# A nanobody interface on a YfeK family protein

The surface that the binder covers on the target, a bacterial YfeK family protein, is made up of helical segments and neighbouring strands and loops. All structures and shifts in binding described here were computed, and none was checked by measurement.

Target sequence: MLLATLLLAAPVAHAAPSPQAQREIAQLISSLDGSQCRFQRNGSWHDGSDARSHLQRKYDYLLKKNMVDSAEQFIERAASQSSMSGKPYRIQCPGQPEQTAAAWFGARLQALRHRTP

Starting nanobody (VHH): QVQLQESGGGLVQPGSSLRLSCAASGFTLKDLYMHWVRQAPGKGPEWVSSISLSGDITNYATSVKGRFSISRDNPSKTLYLQMNSLRPEDSAVYYCAASDEDLFPGELLGLKYRGQGTQVTVSS

Structure prediction before any mutation:
């Protein structure tokens, strides 16, 4: 009886990221808000507030479809490239060279994890 | 505010081709993606294809890839869907839609369509 309930862990019927992953994703989504960095998608540049709104919408969709369980999956599936075009998203912060959003958010995630003991 | 009008549907035999048009007006969006969505009677809506503003990026549902071709003519603000090798399962009302955001294909199924759609019926 009790061992049969443990076999349900892999097929998550209520799939959501863990509380830690949820916090990490929220911090990634908000990381451009209030910054002076700009976010490029499909050839157009957007400010940090627009980027936050866009990424939150993509995250909400992935949650609804049970397609995200970790911050790494969020970066890969929502924050790295256009879902329609496949073009990489890009980020440029003042005084720094432009880079892919994947690299920028990946570094951000590692920084968040190293500051949390 | 975007206004959309679909045309070009009809009754055809399997294996036939049709070309749908969607006339767009009232553009207020800067980064406009255009889409085709279809809905068969008694079924939910199904995304068919999308095209970027420039026309150089296209995506297709697996069920139509290789048979359908999306295109746009920006001077005339017209979206096209060339449908080749039509099958009975392609029968549906076809709608065009527009978005200013980079949406997942499944999100397009929740957009409100602007025109009446155009009926495509493929029957032997």
């Amino acid at each position: 009886m009790l061992l049969a309930t443990l076999l349900l862990a892999a097929p998550v019927a209520h799939a959501a990221p863990s509380p830690q992953a949820q916090r990490e994703i929220a911090q990634l989504i908000s990381s451009l808000d209030g910054s002076q960095c700009r976010f490029q998608r499909n050839g157009s540049w957007h400010d940090g507030s627009d980027a936050r709104s866009h990424l939150q919408r993509k995250y909400d969709y992935l949650l609804k479809k049970n397609m995200v369980d970790s911050a790494e999956q969020f970066i890969e599936r929502a924050a790295s490239q256009s879902s329609m075009s496949g073009k990489p998203y890009r980020i440029q912060c003042p005084g720094q060279p432009e880079q892919t959003a994947a690299a920028w958010f990946g570094a951000r995630l590692q920084a968040l994890r190293h500051r949390t003991p | 505010q975007v206004q959309l009008q679909e045309s070009g549907g009809g009754l055809v035999q399997p294996g036939s081709s049709l070309r749908l048009s969607c006339a767009a007006s009232g553009f207020t969006l800067k980064d406009l993606y255009m889409h085709w969505v279809r809905q068969a009677p008694g079924k939910g809506p199904e995304w068919v294809s999308s095209i970027s503003l420039s026309g150089d990026i296209t995506n297709y549902a697996t069920s139509v890839k290789g048979r359908f071709s999306i295109s746009r003519d920006n001077p005339s603000k017209t979206l096209y869907l060339q449908m080749n090798s039509l099958r009975p399962e392609d029968s549906a009302v076809y709608y065009c839609a527009a978005s200013d955001e980079d949406l997942f294909p499944g999100e397009l199924l929740g957009l409100k369509y602007r025109g009446q759609g155009t009926q495509v019926t493929v029957s032997s």

Residues are numbered sequentially along each chain, without an antibody numbering scheme. All changes were made in the binder.

## The CDR3 loop and CDR1

The starting design had no reliably modelled pose, so its residues had no assignable contacts. The first variant, D31L/E107G, removed an acidic side chain from each of CDR1 and CDR3. It was predicted to be unfavorable to binding and was dropped. Its pose also remained uncertain.

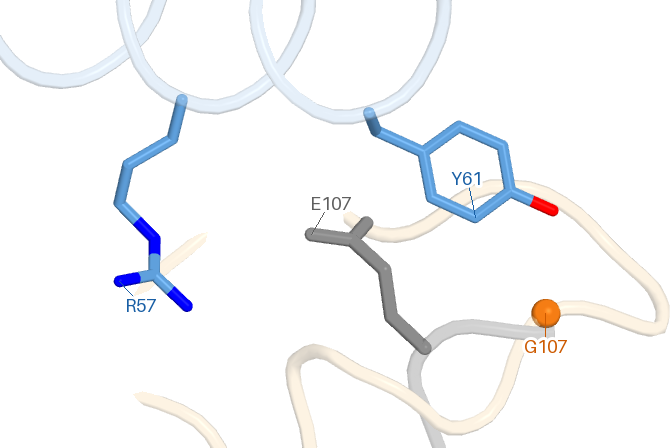
E107G beside target Arg57 and Tyr61, with the old side chain gray, the new one orange and target residues blue. Each close-up shows one of several predicted models, with close polar atoms joined by dashes; a bond that most other predictions lack is treated as absent in the text.

Y33F/L103G removed a hydroxyl from CDR1 and an aliphatic side chain from CDR3. The result was a decline in predicted binding relative to the start, with no settled pose to explain it.

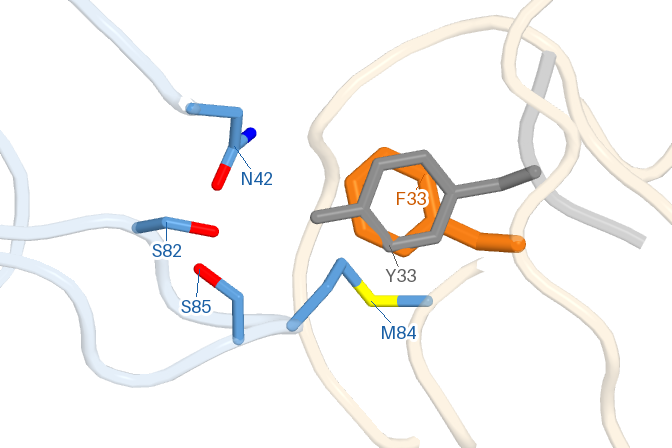
Y33F with target Asn42, Ser82, Met84 and Ser85.

F104Q/E107I exchanged an aromatic ring for an amide and a carboxylate for a branched hydrocarbon. Binding was expected to decrease relative to the start, and the binder's placement stayed unresolved.

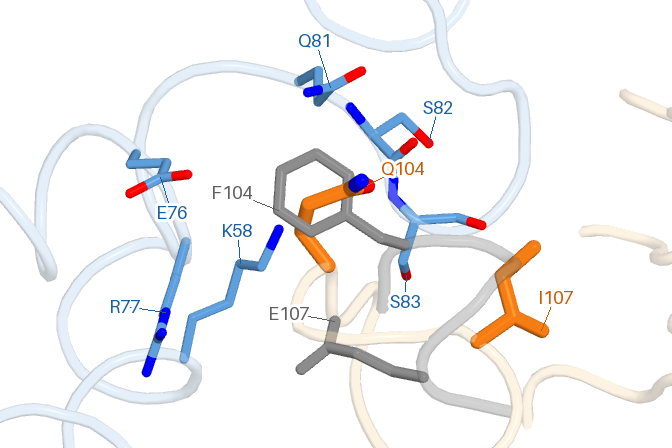
F104Q/E107I near target Lys58, Arg77 and Ser83, with the old binder laid onto the new pose.

F104Y/G106L added a hydroxyl to the same ring and replaced a flexible glycine with leucine. The computed verdict was an impaired binder, again without a dependable pose, and the starting design was retained.

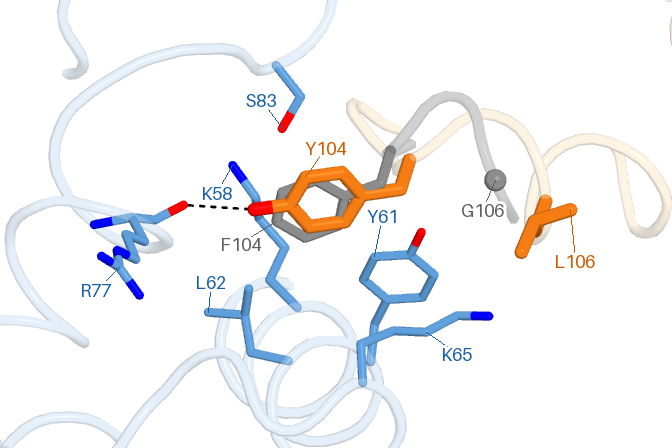
F104Y/G106L with target Lys58, Tyr61, Leu62 and Lys65.

E107M/L109D in effect moved a negative charge two places along CDR3. The pair was predicted to enhance affinity and became the best design so far. A defined pose emerged, with binder Met107 against target Arg57 and Tyr61, while binder Asp109 made no lasting contact. Flexible methionine may have fitted this helix face better than glutamate, glycine or isoleucine, although its contribution was not isolated.

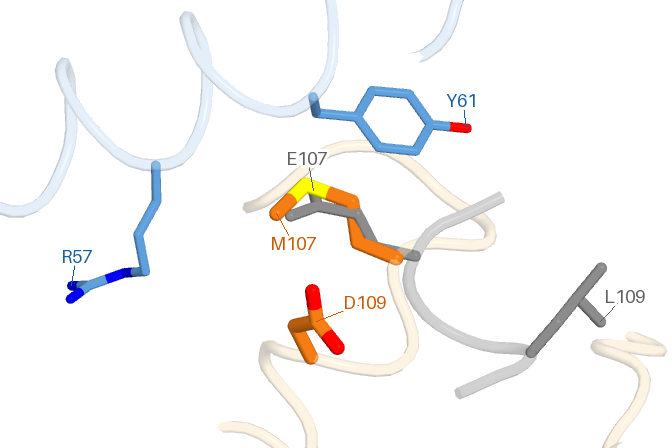
E107M/L109D with target Arg57 and Tyr61.

## Around target Met84 and Tyr61

D102R/P105I altered two contacting residues. Binder Asp102 had formed a salt bridge with target Arg41, hydrogen-bonded to Asn42, Ser82 and Tyr89, and touched Met84; binder Pro105 had rested on target Ser83 and Met84. Modelled binding was far worse than that of the best design so far. The defined pose was lost, plausibly because arginine put a positive charge beside target Arg41, though losing proline may also have loosened the loop.

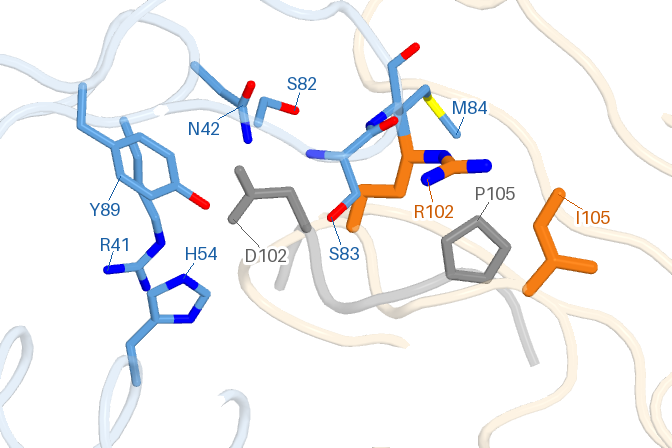
D102R/P105I with target Arg41, Ser82, Ser83, Met84 and Tyr89.

S50K/I57V changed CDR2, where Ser50 had touched target Met84 and Ile57 had touched target Met84 and Ser85. In the prediction, the pair appeared unfavorable to binding. No reliable pose remained, and a long, charged lysine may have been a poor neighbour for the methionine.

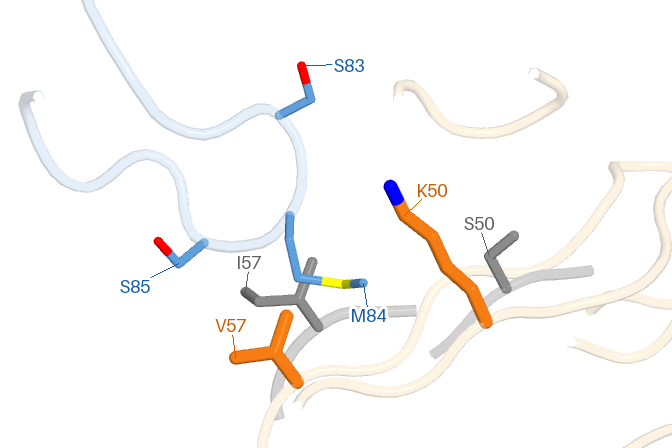
S50K/I57V with target Ser83, Met84 and Ser85.

F104W/M107Y enlarged two hydrophobic residues. Binder Phe104 had sat among target Lys58, Tyr61, Leu62 and Ser83, and binder Met107 against target Arg57 and Tyr61. A steep decline in computed binding followed. The pose became uncertain, suggesting that one or both sites lacked room for the added bulk.

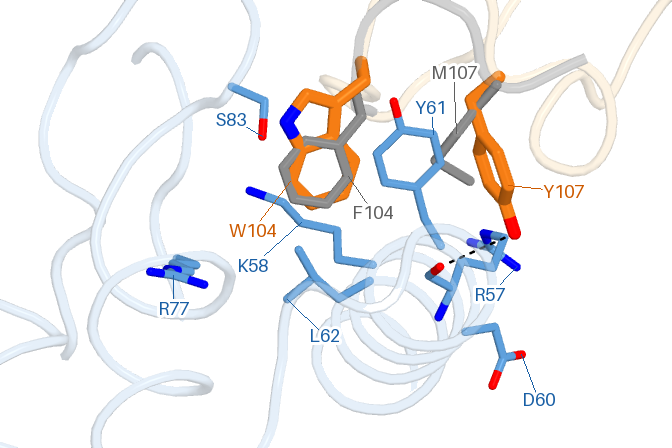
F104W/M107Y with target Arg57, Lys58, Tyr61 and Leu62.

E101R/F104Y hydroxylated the same phenylalanine and reversed the charge of binder Glu101, which had hydrogen-bonded to target His54 and paired with Arg57. Binding was expected to fall below that of the best design so far. The binder could no longer be placed reliably. Repulsion from target Arg57 and the cost of burying a hydroxyl were both possible causes.

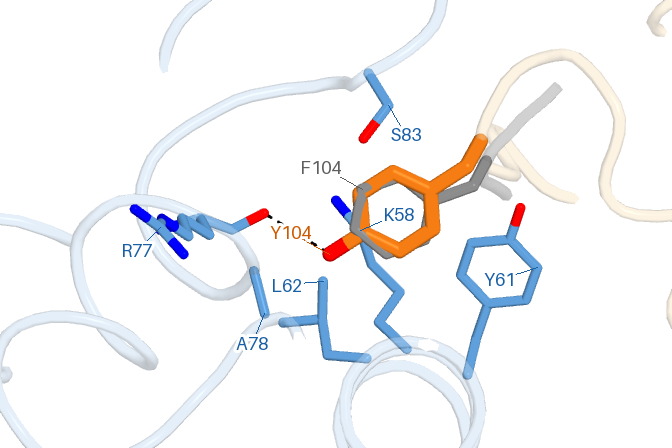
F104Y with target Lys58, Tyr61, Leu62 and Ser83.

## The rim and the charged contacts

S52D/G106E introduced carboxylates where binder Ser52 had grazed target Met84 and binder Gly106 had grazed target Tyr61. The computed verdict was a greatly improved binder, and both changes were carried forward. Binder Asp52 had no persistent contact and Glu106 still only brushed target Tyr61, but binder Asn59 gained a hydrogen bond to the backbone of target Met84. These contacts hardly explained so large an effect; attraction to the basic target surface or a better loop conformation may have contributed.

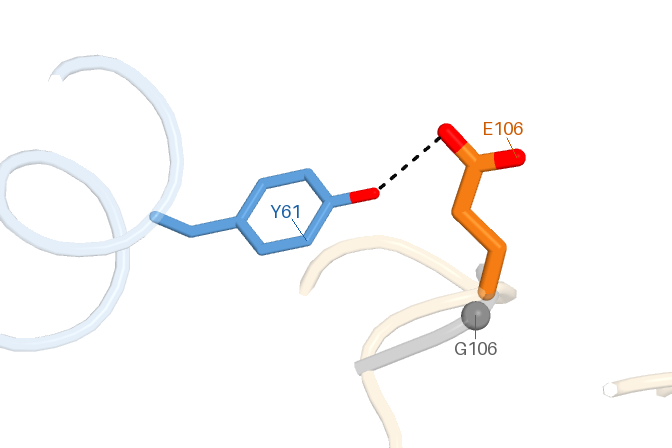
G106E beside target Tyr61.

D56S/E101D replaced binder Asp56, which had no stable partner, and shortened the glutamate that engaged target His54 and Arg57. The pair was predicted to reduce affinity sharply. Binder Asp101 nevertheless kept both interactions and added a salt bridge to target Arg41, while binder Asp102 gained packing against target Asn42 and Ser82. The contacts did not account for the loss.

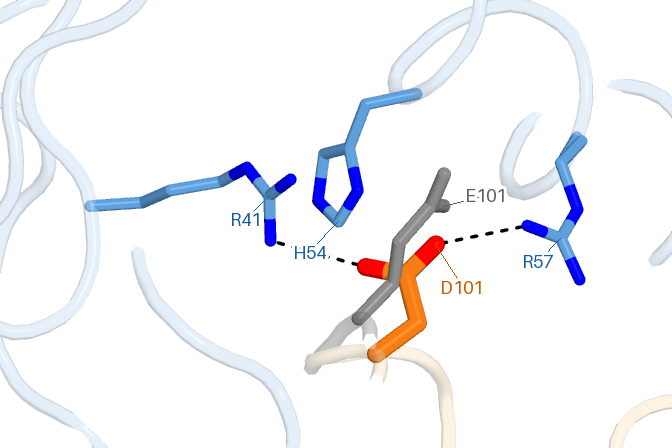
E101D with target Arg41, His54 and Arg57.

S50W/D109W put tryptophan in place of binder Ser50, which lay against target Met84, and binder Asp109, which by then formed a salt bridge with target Lys64. Modelled binding was much worse than that of the best design so far. Binder Trp50 reached target Asn42, Met84 and Ser85, and binder Leu108 met target Met84, but the salt bridge disappeared. Binder Tyr33 and Ile57 also lost their packing on target Met84 and Ser85, respectively, perhaps crowded out by the indole.

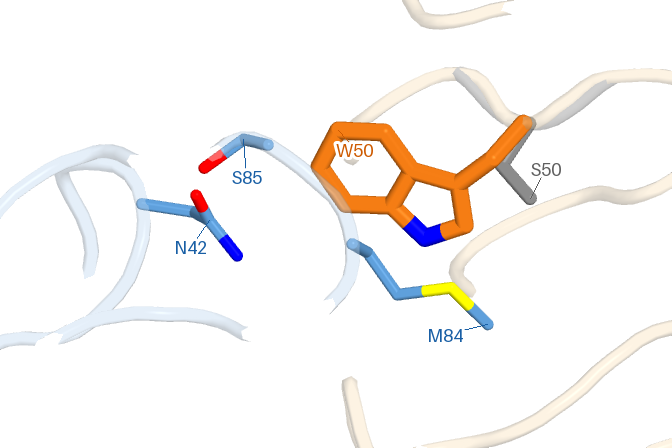
S50W with target Asn42, Met84 and Ser85, the old binder laid onto the new pose.

## CDR2 and the centre of CDR3

I51Y/F104N changed binder Ile51, in marginal contact with target Met84, and the phenylalanine lodged among target Lys58, Tyr61, Leu62 and Ser83. In the model, this seemed strongly unfavorable to binding. No clear pose survived, probably in part because a small polar amide could not replace the ring's hydrophobic packing.

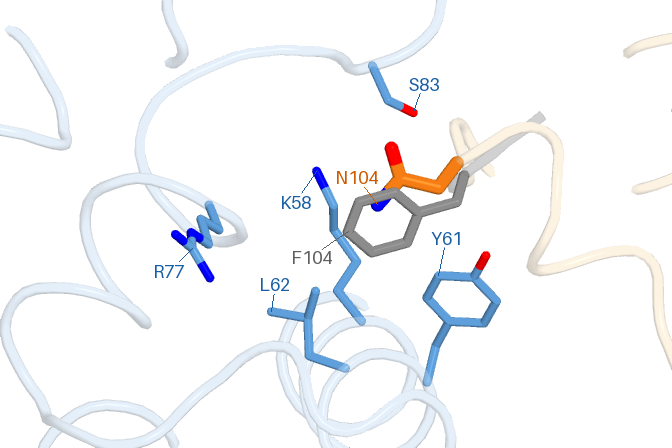
F104N with target Lys58, Tyr61, Leu62 and Ser83.

D102L/P105L substituted leucine for both the aspartate bonded to target Arg41, Asn42, Ser82 and Tyr89 and the proline lying on target Ser83 and Met84. The result was a large drop in predicted binding. The pose was undefined, consistent with leucine matching aspartate roughly in shape but offering neither charge nor side-chain hydrogen bonds.

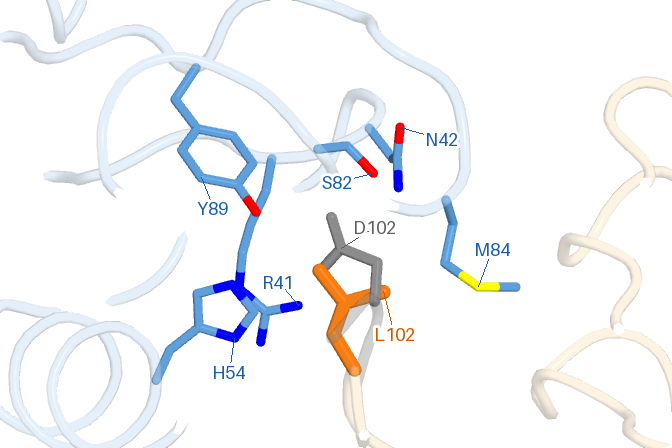
D102L with target Arg41, Asn42, Ser82 and Tyr89, the variant laid onto the earlier design's pose.

L53R/I57A altered binder Leu53, which had no consistent contact, and binder Ile57, which leaned on target Ser85. Binding was expected to increase, and this variant became the best design so far. Binder Arg53 hydrogen-bonded to target Ser44 and the backbone of target Asn42, while binder Ala57 still touched target Ser85. Arginine's reach likely extended the interface, though the two changes were not tested separately.

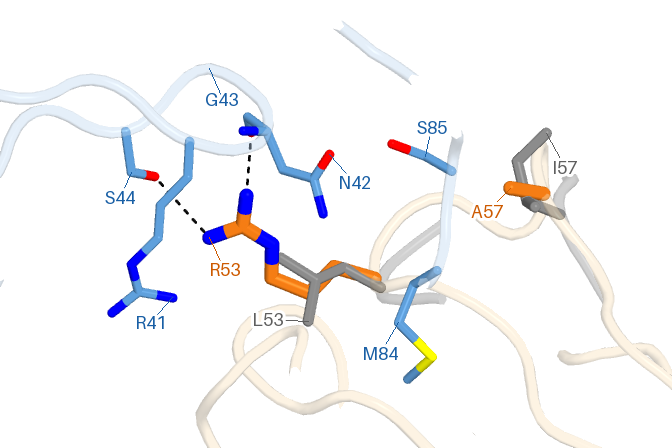
L53R/I57A with target Asn42, Ser44 and Ser85.

## Facing target Arg41, His54 and Arg57

N59T/D102Q replaced the asparagine bonded to the target Met84 backbone and the aspartate that engaged target Arg41, Ser82, Met84 and Tyr89. The predicted verdict was a severely impaired binder. Its placement was uncertain. Neutral glutamine cannot form the salt bridge, and threonine may have been too short to reach the backbone.

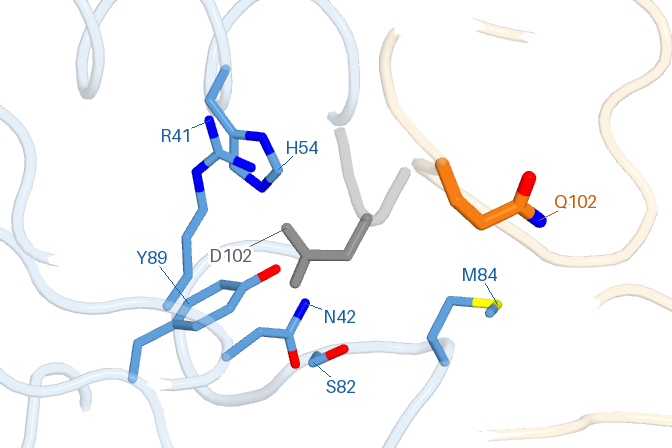
D102Q with target Arg41, Ser82, Met84 and Tyr89.

D56S/E101D was then made in the design carrying Arg53, where binder Asp56 still lacked a partner and binder Glu101 still engaged target His54 and Arg57. The pair was computed to be strongly affinity-reducing. Binder Asp101 again contacted target Arg41, His54 and Arg57, but binder Arg53 lost its bond to the target Asn42 backbone. The shorter acid may have pulled the binder into a less favorable position.

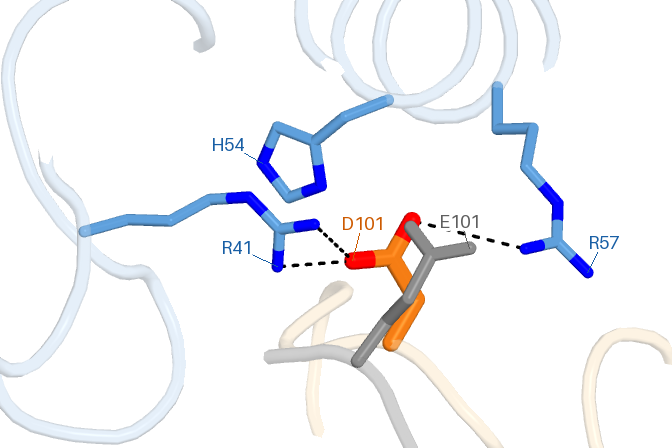
E101D beside target Arg41, His54 and Arg57.

S99I/E101D combined the same shortening opposite target His54 and Arg57 with a change at binder Ser99, which had no regular target contact. Predicted binding was far poorer than that of the best design so far. No dependable pose was found. Aspartate at binder position 101 had now accompanied large losses with different companion changes, which implicated side-chain length without proving it.

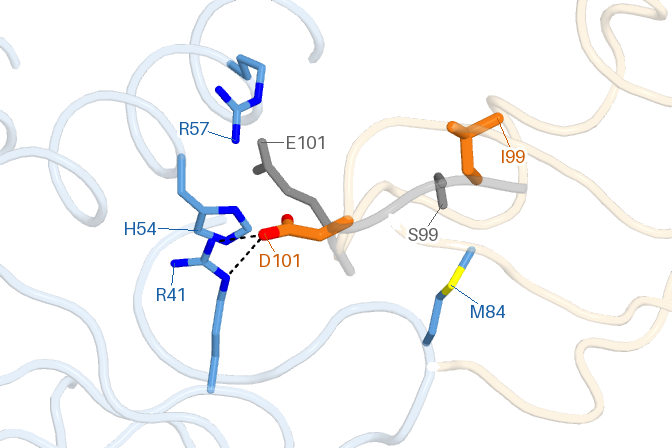
S99I/E101D with target Arg41, His54, Arg57 and Met84.

## The whole interface

The best design overall carried S52D/L53R/I57A/G106E/M107 and Asp109, the last two from E107M/L109D. It had a confidently modelled interface and was predicted to bind far better than the start.

Final sequence: QVQLQESGGGLVQPGSSLRLSCAASGFTLKDLYMHWVRQAPGKGPEWVSSIDRSGDATNYATSVKGRFSISRDNPSKTLYLQMNSLRPEDSAVYYCAASDEDLFPEMLDGLKYRGQGTQVTVSS

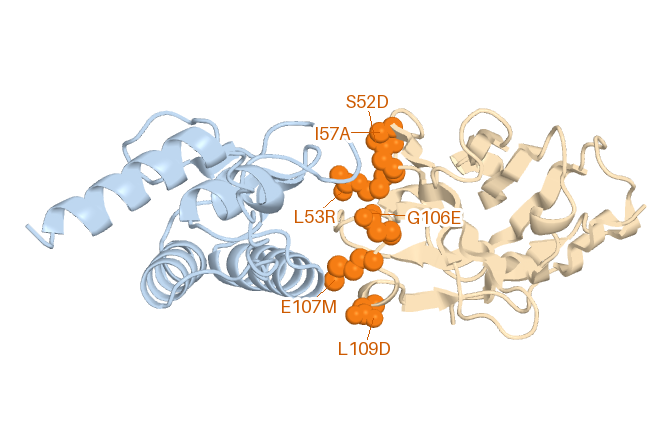
The final complex, with the target pale blue, the binder pale orange and side chains that differ from the start as orange spheres.

Because changes always came in pairs, preferences at single positions remain inferences. The predictions favored an interface carried by binder residues 101 to 105: glutamate at 101 for target His54 and Arg57, aspartate at 102 for target Arg41, Ser82 and Tyr89, leucine at 103 and phenylalanine at 104 against the target helix, and proline at 105 on target Ser83 and Met84. A flexible methionine at binder position 107 suited target Tyr61.

Around this core, the favored binder kept Tyr33 against target Asn42 and Met84, small residues at 50 and 57, hydrogen-bonding Arg53 and Asn59, and peripheral acids at 52, 106 and 109. The predictions argued against reversing or shortening the acid at 101, removing the acid at 102, making 104 larger or more polar, and adding bulk at 50, even when such a change created new contacts.